The target is RecR, a recombination protein from Xanthomonas axonopodis pv. citri, and the binder is a helical miniprotein of 87 residues.

Target sequence: MSTLLEQLIEAFRVLPGVGQKSAQRMAYHVLEREREGGRRLAAALGSAVEKVGHCVQCRDFTESEICTICASSSRDRQQLCVVESPADRLAIEHATGYRGLYFILQGRLSPLDGIGPRELGLDRLSERLAAGEVTEMIIATNATVEGEATAHYLAQLARQHAVRPSRLAQGMPLGGELEYVDRGTLSHAFGTRSEVL

Starting binder: NNYEGETPEEKRLLMNKIYLAIYEIFADVLKYLGKKYGMDDELYRKFKAVVRKLRKALAEKDYEEFLKLEDEFMKLWAEFFAEARSR

A model of the two together, with the target as the first chain:
């Protein structure tokens, strides 16, 4: 490595979506306008990378062995909501009154990206279901070919453990027009139509 | 209890048993998805053949063959999803 400036620019490029020009702008901004912010950023990065791991039960980010949700005695341990990412978990936690537990796949079955059952921690999920506490698995994976394959696999796994599988309802976007809805979404919504009450 | 206090070989055997069960379920999922996307049974039959070989490798404690067959399973899986996505 040559200069400290060049090292800083290259360091920013580890972030997704950050190319050479963006990394350079970030480096110049920090050095010219945000030196105290740069020090706080460096400290936060160093601490988080060293101390933040994955919950041994749900695989969410946590500083401890077991995250606060999994450790909470107020949560319904019979319900398990399976999501693809920590961001999806946060979205459900903020938008709903869900009081059960989570399992985070940290991805989806994606053979082209090299993501198979081992990478998604499905062995740990199988062990969790075998323990007998869970009675319902709520499948909250995304509606894609990979997410559908994941959801179907999870449903069969749950049934093998006498756990009732359920899936989030998939419907028309609010405020949308039919001609702009993708074919898969429209087909599914049409097939699962409900009586008007 | 199953993982703690066991030798590395015993842990590997247990993990391979767990993953064989997972692969067996997944093969059935692929049969369902193959029909849904209008695919013939050729890839599904290849999946079943790999699962049978995995079961044999597990019974014989041939851990290198089991790992090799897992890679073969993943390649067939990639081929399946590429075909399904084209539909």
């Amino acid at each position: 490595m040559s200069t400290l400036l060049e090292q800083l620019i290259e360091a920013f490029r580890v972030l997704p979506g950050v190319g050479q020009k963006s990394a350079q702008r970030m480096a110049y901004h920090v050095l010219e306008r945000e030196r105290e912010g740069g020090r706080r950023l460096a400290a936060a990065l160093g601490s988080a990378v060293e101390k933040v791991g994955h919950c041994v039960q749900c695989r969410d980010f946590t500083e401890s062995e077991i995250c606060t949700i999994c450790a909470s005695s107020s949560r319904d341990r019979q319900q398990l909501c399976v999501v693809e990412s920590p961001a999806d978990r946060l979205a459900i936690e903020h938008a709903t009154g869900y009081r059960g537990l989570y399992f985070i796949l940290q991805g989806r079955l994606s053979p082209l990206d090299g993501i198979g059952p081992r990478e998604l921690g499905l062995d740990r999920l199988s062990e969790r279901l075998a323990a007998g506490e869970v009675t319902e698995m709520i499948i909250a994976t995304n509606a894609t070919v990979e997410g559908e394959a994941t959801a179907h696999y999870l449903a069969q796994l749950a049934r093998q453990h006498a756990v009732r599988p359920s899936r989030l309802a998939q419907g028309m976007p609010l405020g949308g027009e039919l001609e702009y809805v993708d074919r898969g979404t429209l087909s599914h919504a049409f097939g699962t139509r409900s009586e008007v009450l | 209890n199953n993982y703690e206090g066991e030798t590395p070989e015993e842990k590997r055997l247990l993990m391979n048993k767990i993953y064989l069960a997972i692969y067996e379920i997944f093969a059935d999922v692929l049969k369902y998805l193959g029909k849904k996307y209008g695919m013939d049974d050729e890839l599904y039959r290849k999946f079943k053949a790999v699962v049978r070989k995995l079961r044999k490798a597990l019974a014989e404690k041939d851990y290198e063959e089991f790992l090799k067959l897992e890679d073969e399973f993943m390649k067939l899986w990639a081929e399946f999803f590429a075909e399904a996505r084209s539909r």

The site on RecR combines a stretch of loop and helix, from Leu109 to Glu127, with a helical surface running from Val145 to Gln160. Every structure and every effect on binding described here is a computer prediction, with nothing measured in the lab.

## N16Y and A21N

The starting binder cannot be placed reliably on RecR, so its contacts are unknown. What happens when Asn16 and Ala21, in its first helix, become tyrosine and asparagine?

Predicted binding is far stronger, and this variant becomes the best design so far. Asn21 hydrogen-bonds to RecR's Gln160, while Tyr16 only grazes the target's Arg118. The hydrogen bond may help settle the helix, but neither mutation can be credited alone.

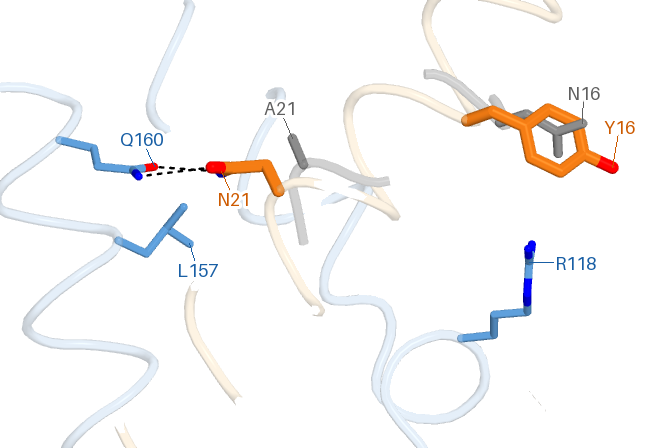
A21N and N16Y near RecR's Arg118, Leu157 and Gln160, with old side chains gray, new ones orange and target residues blue. The close-ups each come from a single predicted structure, whose polar contacts are dashed; some don't hold up in repeat predictions, and the text doesn't count them.

## I22E

The binder's Ile22 rests against RecR's Pro117, Leu122 and Tyr153. How does glutamate fare there?

It is predicted to be very damaging. No reliable binding position remains, probably because this greasy patch offers nothing to offset a buried charge.

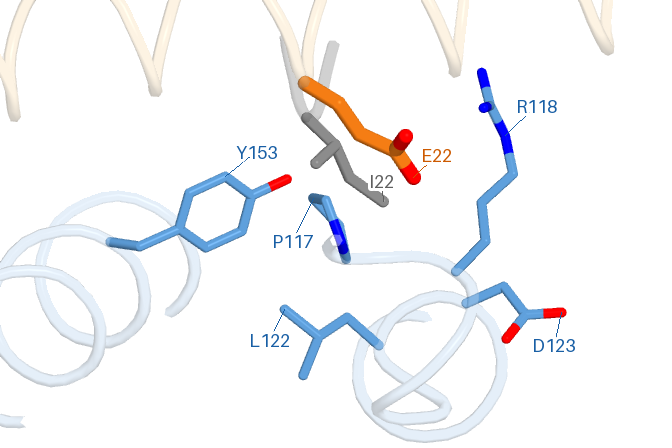
I22E with RecR's Pro117, Arg118, Leu122, Asp123 and Tyr153.

## F81Q

In the binder's third helix, Phe81 covers RecR's Pro111, Val145, Glu146 and Ala149. What does glutamine do in its place?

Predicted affinity falls sharply. The binder sits differently, and Gln81 just brushes the target's Val145. A slimmer, polar side chain apparently cannot replace the ring's broad nonpolar face.

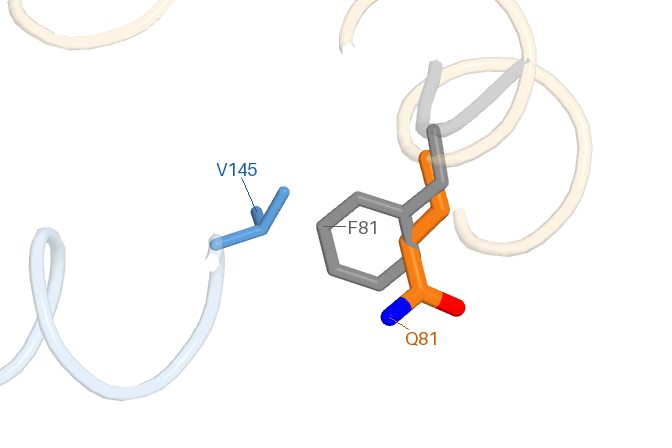
F81Q near RecR's Val145, with the old binder overlaid on the new pose.

## Y19K and I25L

The binder's Tyr19 lies against RecR's Pro117, Arg118 and Asp123, hydrogen-bonding to the last. Its Ile25 meets the target's Tyr153, Gln156, Leu157 and Gln160. What if they become lysine and leucine?

This variant is predicted to bind far worse, with no dependable placement. Lysine removes a ring and may repel RecR's Arg118, while leucine branches differently from isoleucine. Either or both could be responsible.

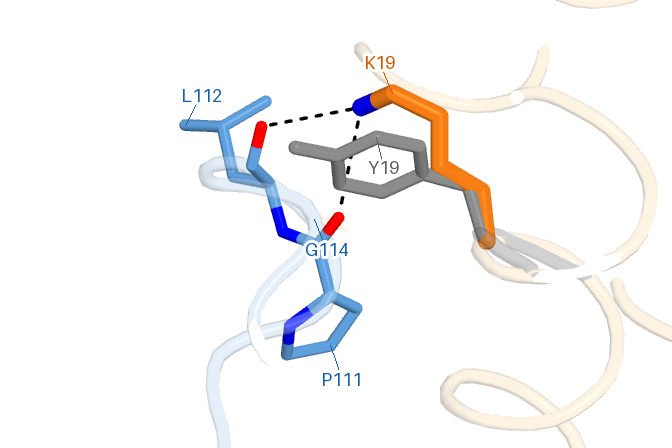
Y19K with RecR's Pro111, Leu112 and Gly114, the old binder superimposed on the new pose.

## D28S

The binder's Asp28 only skims RecR's Gln156. Does serine make a difference?

Predicted binding is weaker. Ser28 makes no lasting contact, and the binder shifts: its Met15 and Tyr19 trade interactions with RecR's Asp123 for ones with Arg118. The cost may lie in that rearrangement, which the local contacts do not explain.

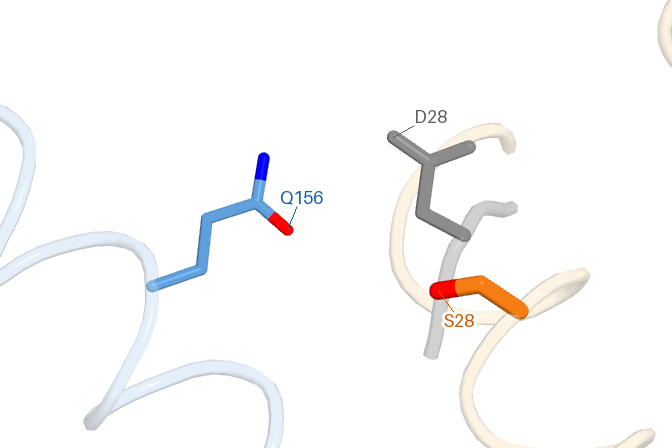
D28S beside RecR's Gln156.

## Y37A

The binder's Tyr37 makes glancing contact with RecR's Val145. What comes of trimming it to alanine?

The mutation is predicted to be harmful. Ala37 has no steady partner, and among other distant changes, the binder's Tyr19 loses its hydrogen bond to RecR's Asp123. The ring at position 37 may help seat the helix indirectly.

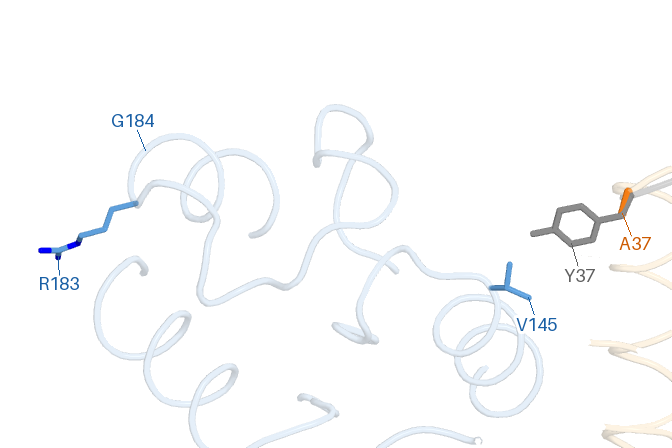
Y37A with RecR's Val145, Arg183 and Gly184.

## M74F and F81S

The binder's Met74 touches RecR's Pro111 and Gly116, and its Phe81 spans the target's Pro111, Val145, Glu146 and Ala149. What about phenylalanine at 74 with serine at 81?

Predicted affinity drops steeply, and the binder has no convincing position. Losing Phe81 is a plausible cause, given F81Q, but the effect of M74F cannot be separated out.

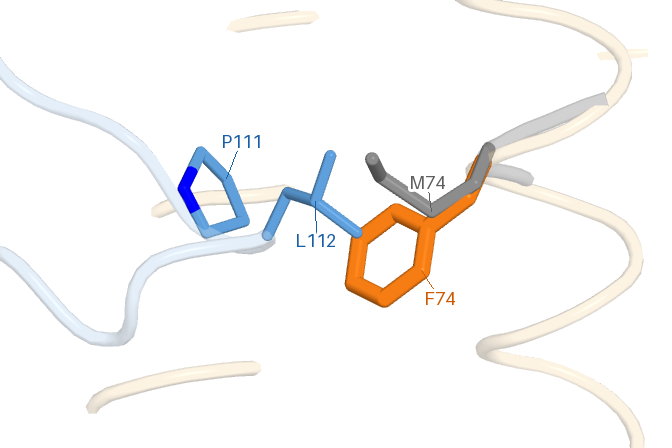
M74F near RecR's Pro111 and Leu112, with the old binder laid over the new pose.

## K36N

The binder's Lys36 forms a salt bridge with RecR's Glu148. How does asparagine compare?

The variant is predicted to bind worse. Asn36 scarcely reaches the target's Glu148 and Ser187. The lost charge pairing is the likely reason, although contacts also change elsewhere.

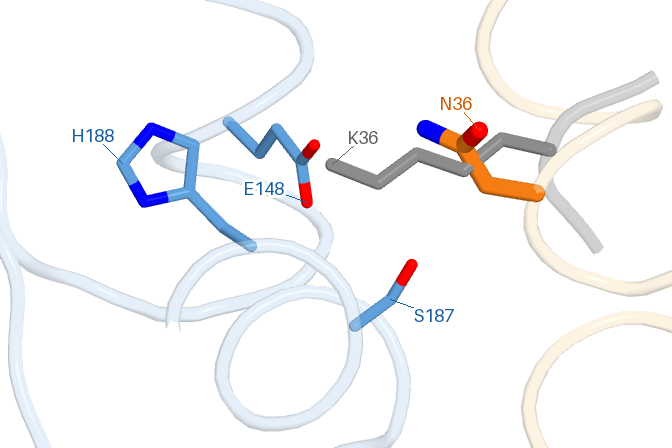
K36N with RecR's Glu148, Ser187 and His188.

## L33H

The binder's Leu33 leans on RecR's Glu148 and Ala149. What does histidine bring?

Predicted binding is probably weaker. The binder adopts a different position, with His33 lightly touching the target's Glu148 and His152. A polar ring may fit this spot less well than leucine.

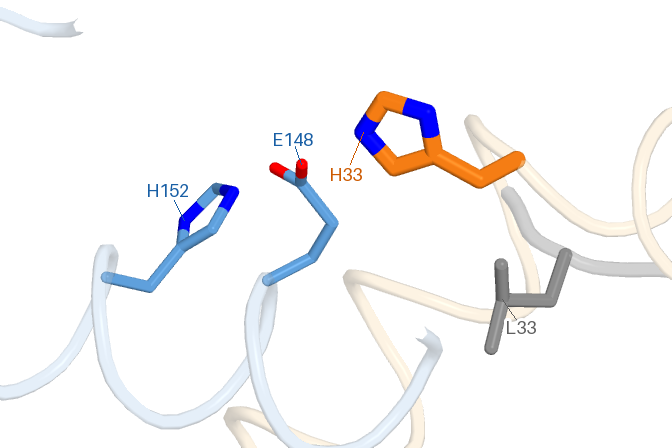
L33H near RecR's Glu148 and His152, with the old binder overlaid on the new pose.

## L30F

The binder's Leu30 has no consistent contact with RecR. What changes with a larger phenylalanine?

Predicted affinity rises, and L30F joins the best design so far. Phe30 just reaches RecR's Ala149, and the binder's Phe81 gains contact with the target's Leu109. The extra bulk may firm up packing behind the interface.

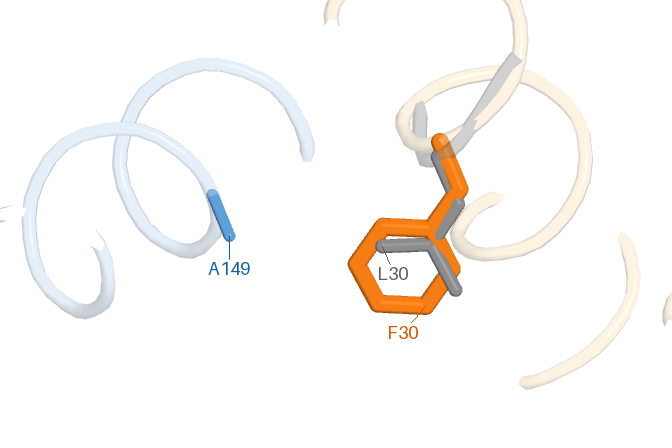
L30F beside RecR's Ala149.

## I18H and Y19D

The binder's Ile18 and Tyr19 both lie against RecR's Asp123. Tyr19 also hydrogen-bonds to it and touches the target's Pro117 and Arg118. How do histidine and aspartate do here?

The pair is predicted to be very harmful. His18 hydrogen-bonds to the backbone of RecR's Asp123, and Asp19 forms a salt bridge with its Arg118, but the binder's Asn21 loses its bond to the target's Gln160. Both variants that replace Tyr19 fare badly, suggesting its ring matters, though neither isolates it.

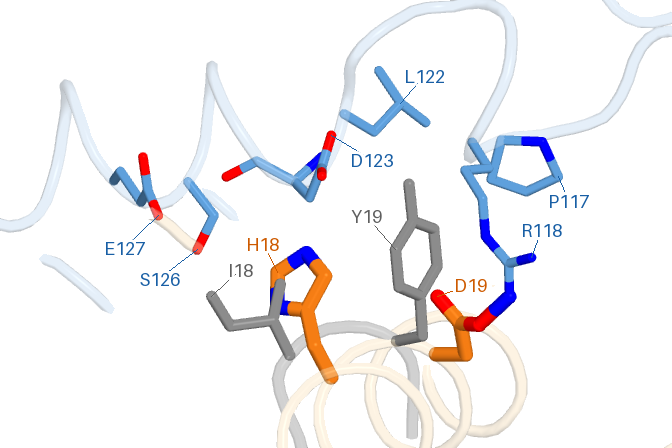
I18H and Y19D with RecR's Pro117, Arg118, Leu122, Asp123, Ser126 and Glu127.

## R85K

The binder's Arg85 makes a salt bridge with RecR's Glu146. Does it matter if lysine supplies the charge?

The swap is predicted to be slightly helpful and is kept. Lys85 preserves the bridge and also rests on the target's Val145, which may explain the small gain.

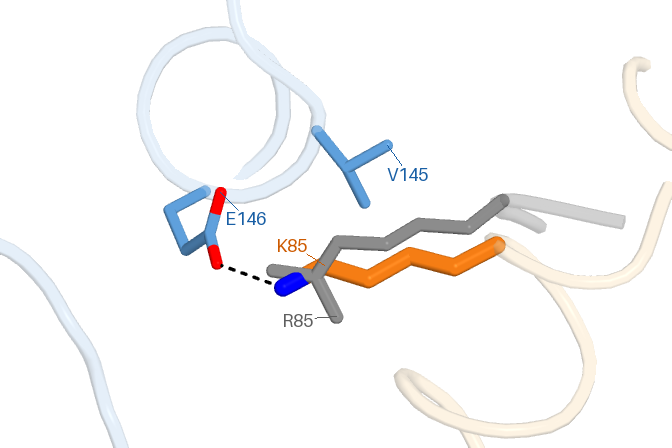
R85K beside RecR's Val145 and Glu146.

## L14R

The binder's Leu14 has no stable partner on RecR. What happens with arginine?

Predicted binding is stronger, so the mutation is carried forward. Arg14 forms a salt bridge with the target's Glu127. Its length and charge presumably let it engage an acid that leucine cannot.

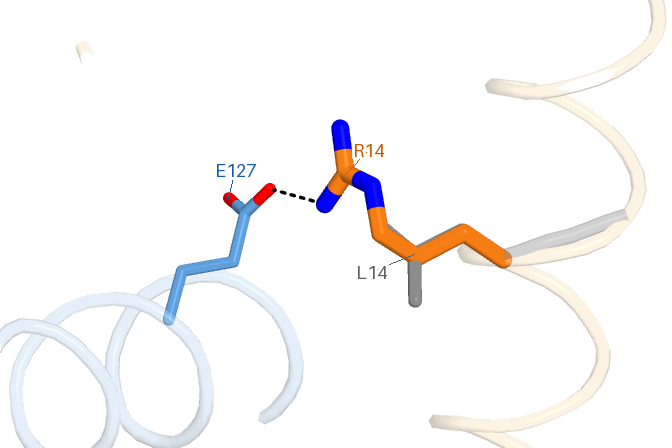
L14R next to RecR's Glu127.

## W77M

The binder's Trp77 contacts RecR's Leu109, Pro111 and Pro117. How does a smaller methionine fare?

It is predicted to be slightly advantageous and stays in the design. Met77 keeps only the Pro111 contact, while the binder's Phe26 and Met74 pick up the target's Pro117 and Gly114, respectively. A flexible side chain may give its neighbors room to settle.

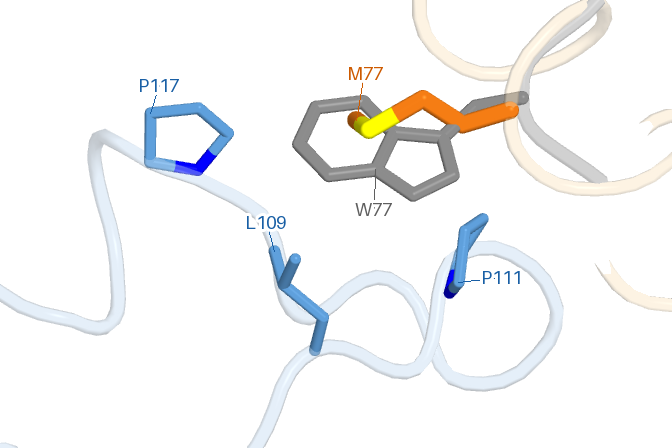
W77M with RecR's Leu109, Pro111 and Pro117.

## F26V

The binder's Phe26 sits among RecR's Leu109, Pro117, Leu122 and Tyr153. What is the effect of valine?

Predicted affinity falls, and phenylalanine stays. Of those partners, Val26 retains only Tyr153. Valine is hydrophobic too, but seems too short to span the patch.

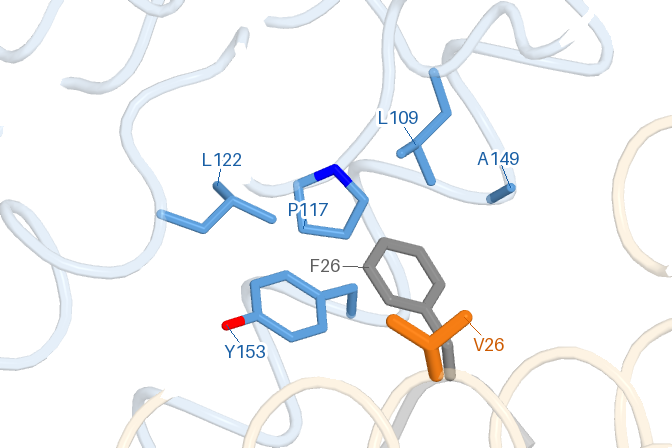
F26V with RecR's Leu109, Pro117, Leu122, Ala149 and Tyr153.

## What RecR wants from a binder

The best design overall carries L14R, N16Y, A21N, L30F, W77M and R85K, and is predicted to bind far better than the start.

Final binder: NNYEGETPEEKRLRMYKIYLNIYEIFADVFKYLGKKYGMDDELYRKFKAVVRKLRKALAEKDYEEFLKLEDEFMKLMAEFFAEAKSR

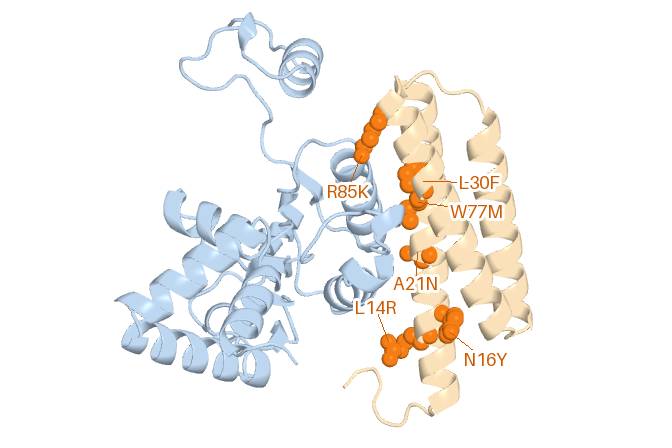
The final complex, with RecR pale blue, the binder pale orange and side chains that differ from the start as orange spheres.

The predictions favor a hydrophobic center, with the binder's Ile22, Ile25 and Phe26 gathered around RecR's Tyr153, and its Met74, Met77 and Phe81 around the target's Pro111. Size is best chosen position by position: phenylalanine suits binder positions 26, 30 and 81, while methionine narrowly beats tryptophan at 77.

Around that center, they favor positive side chains at binder positions 14, 36 and 85, facing RecR's Glu127, Glu148 and Glu146. The preferred design also has hydrogen bonds from its Tyr19 and Asn21 to the target's Asp123 and Gln160, though neither position is tested alone.

They argue against glutamate at binder position 22, a small side chain at 26, and polar replacements at 81 and probably 33. They also favor keeping the binder's Asp28 and Tyr37, since even a residue that hardly touches the target can be costly to trim.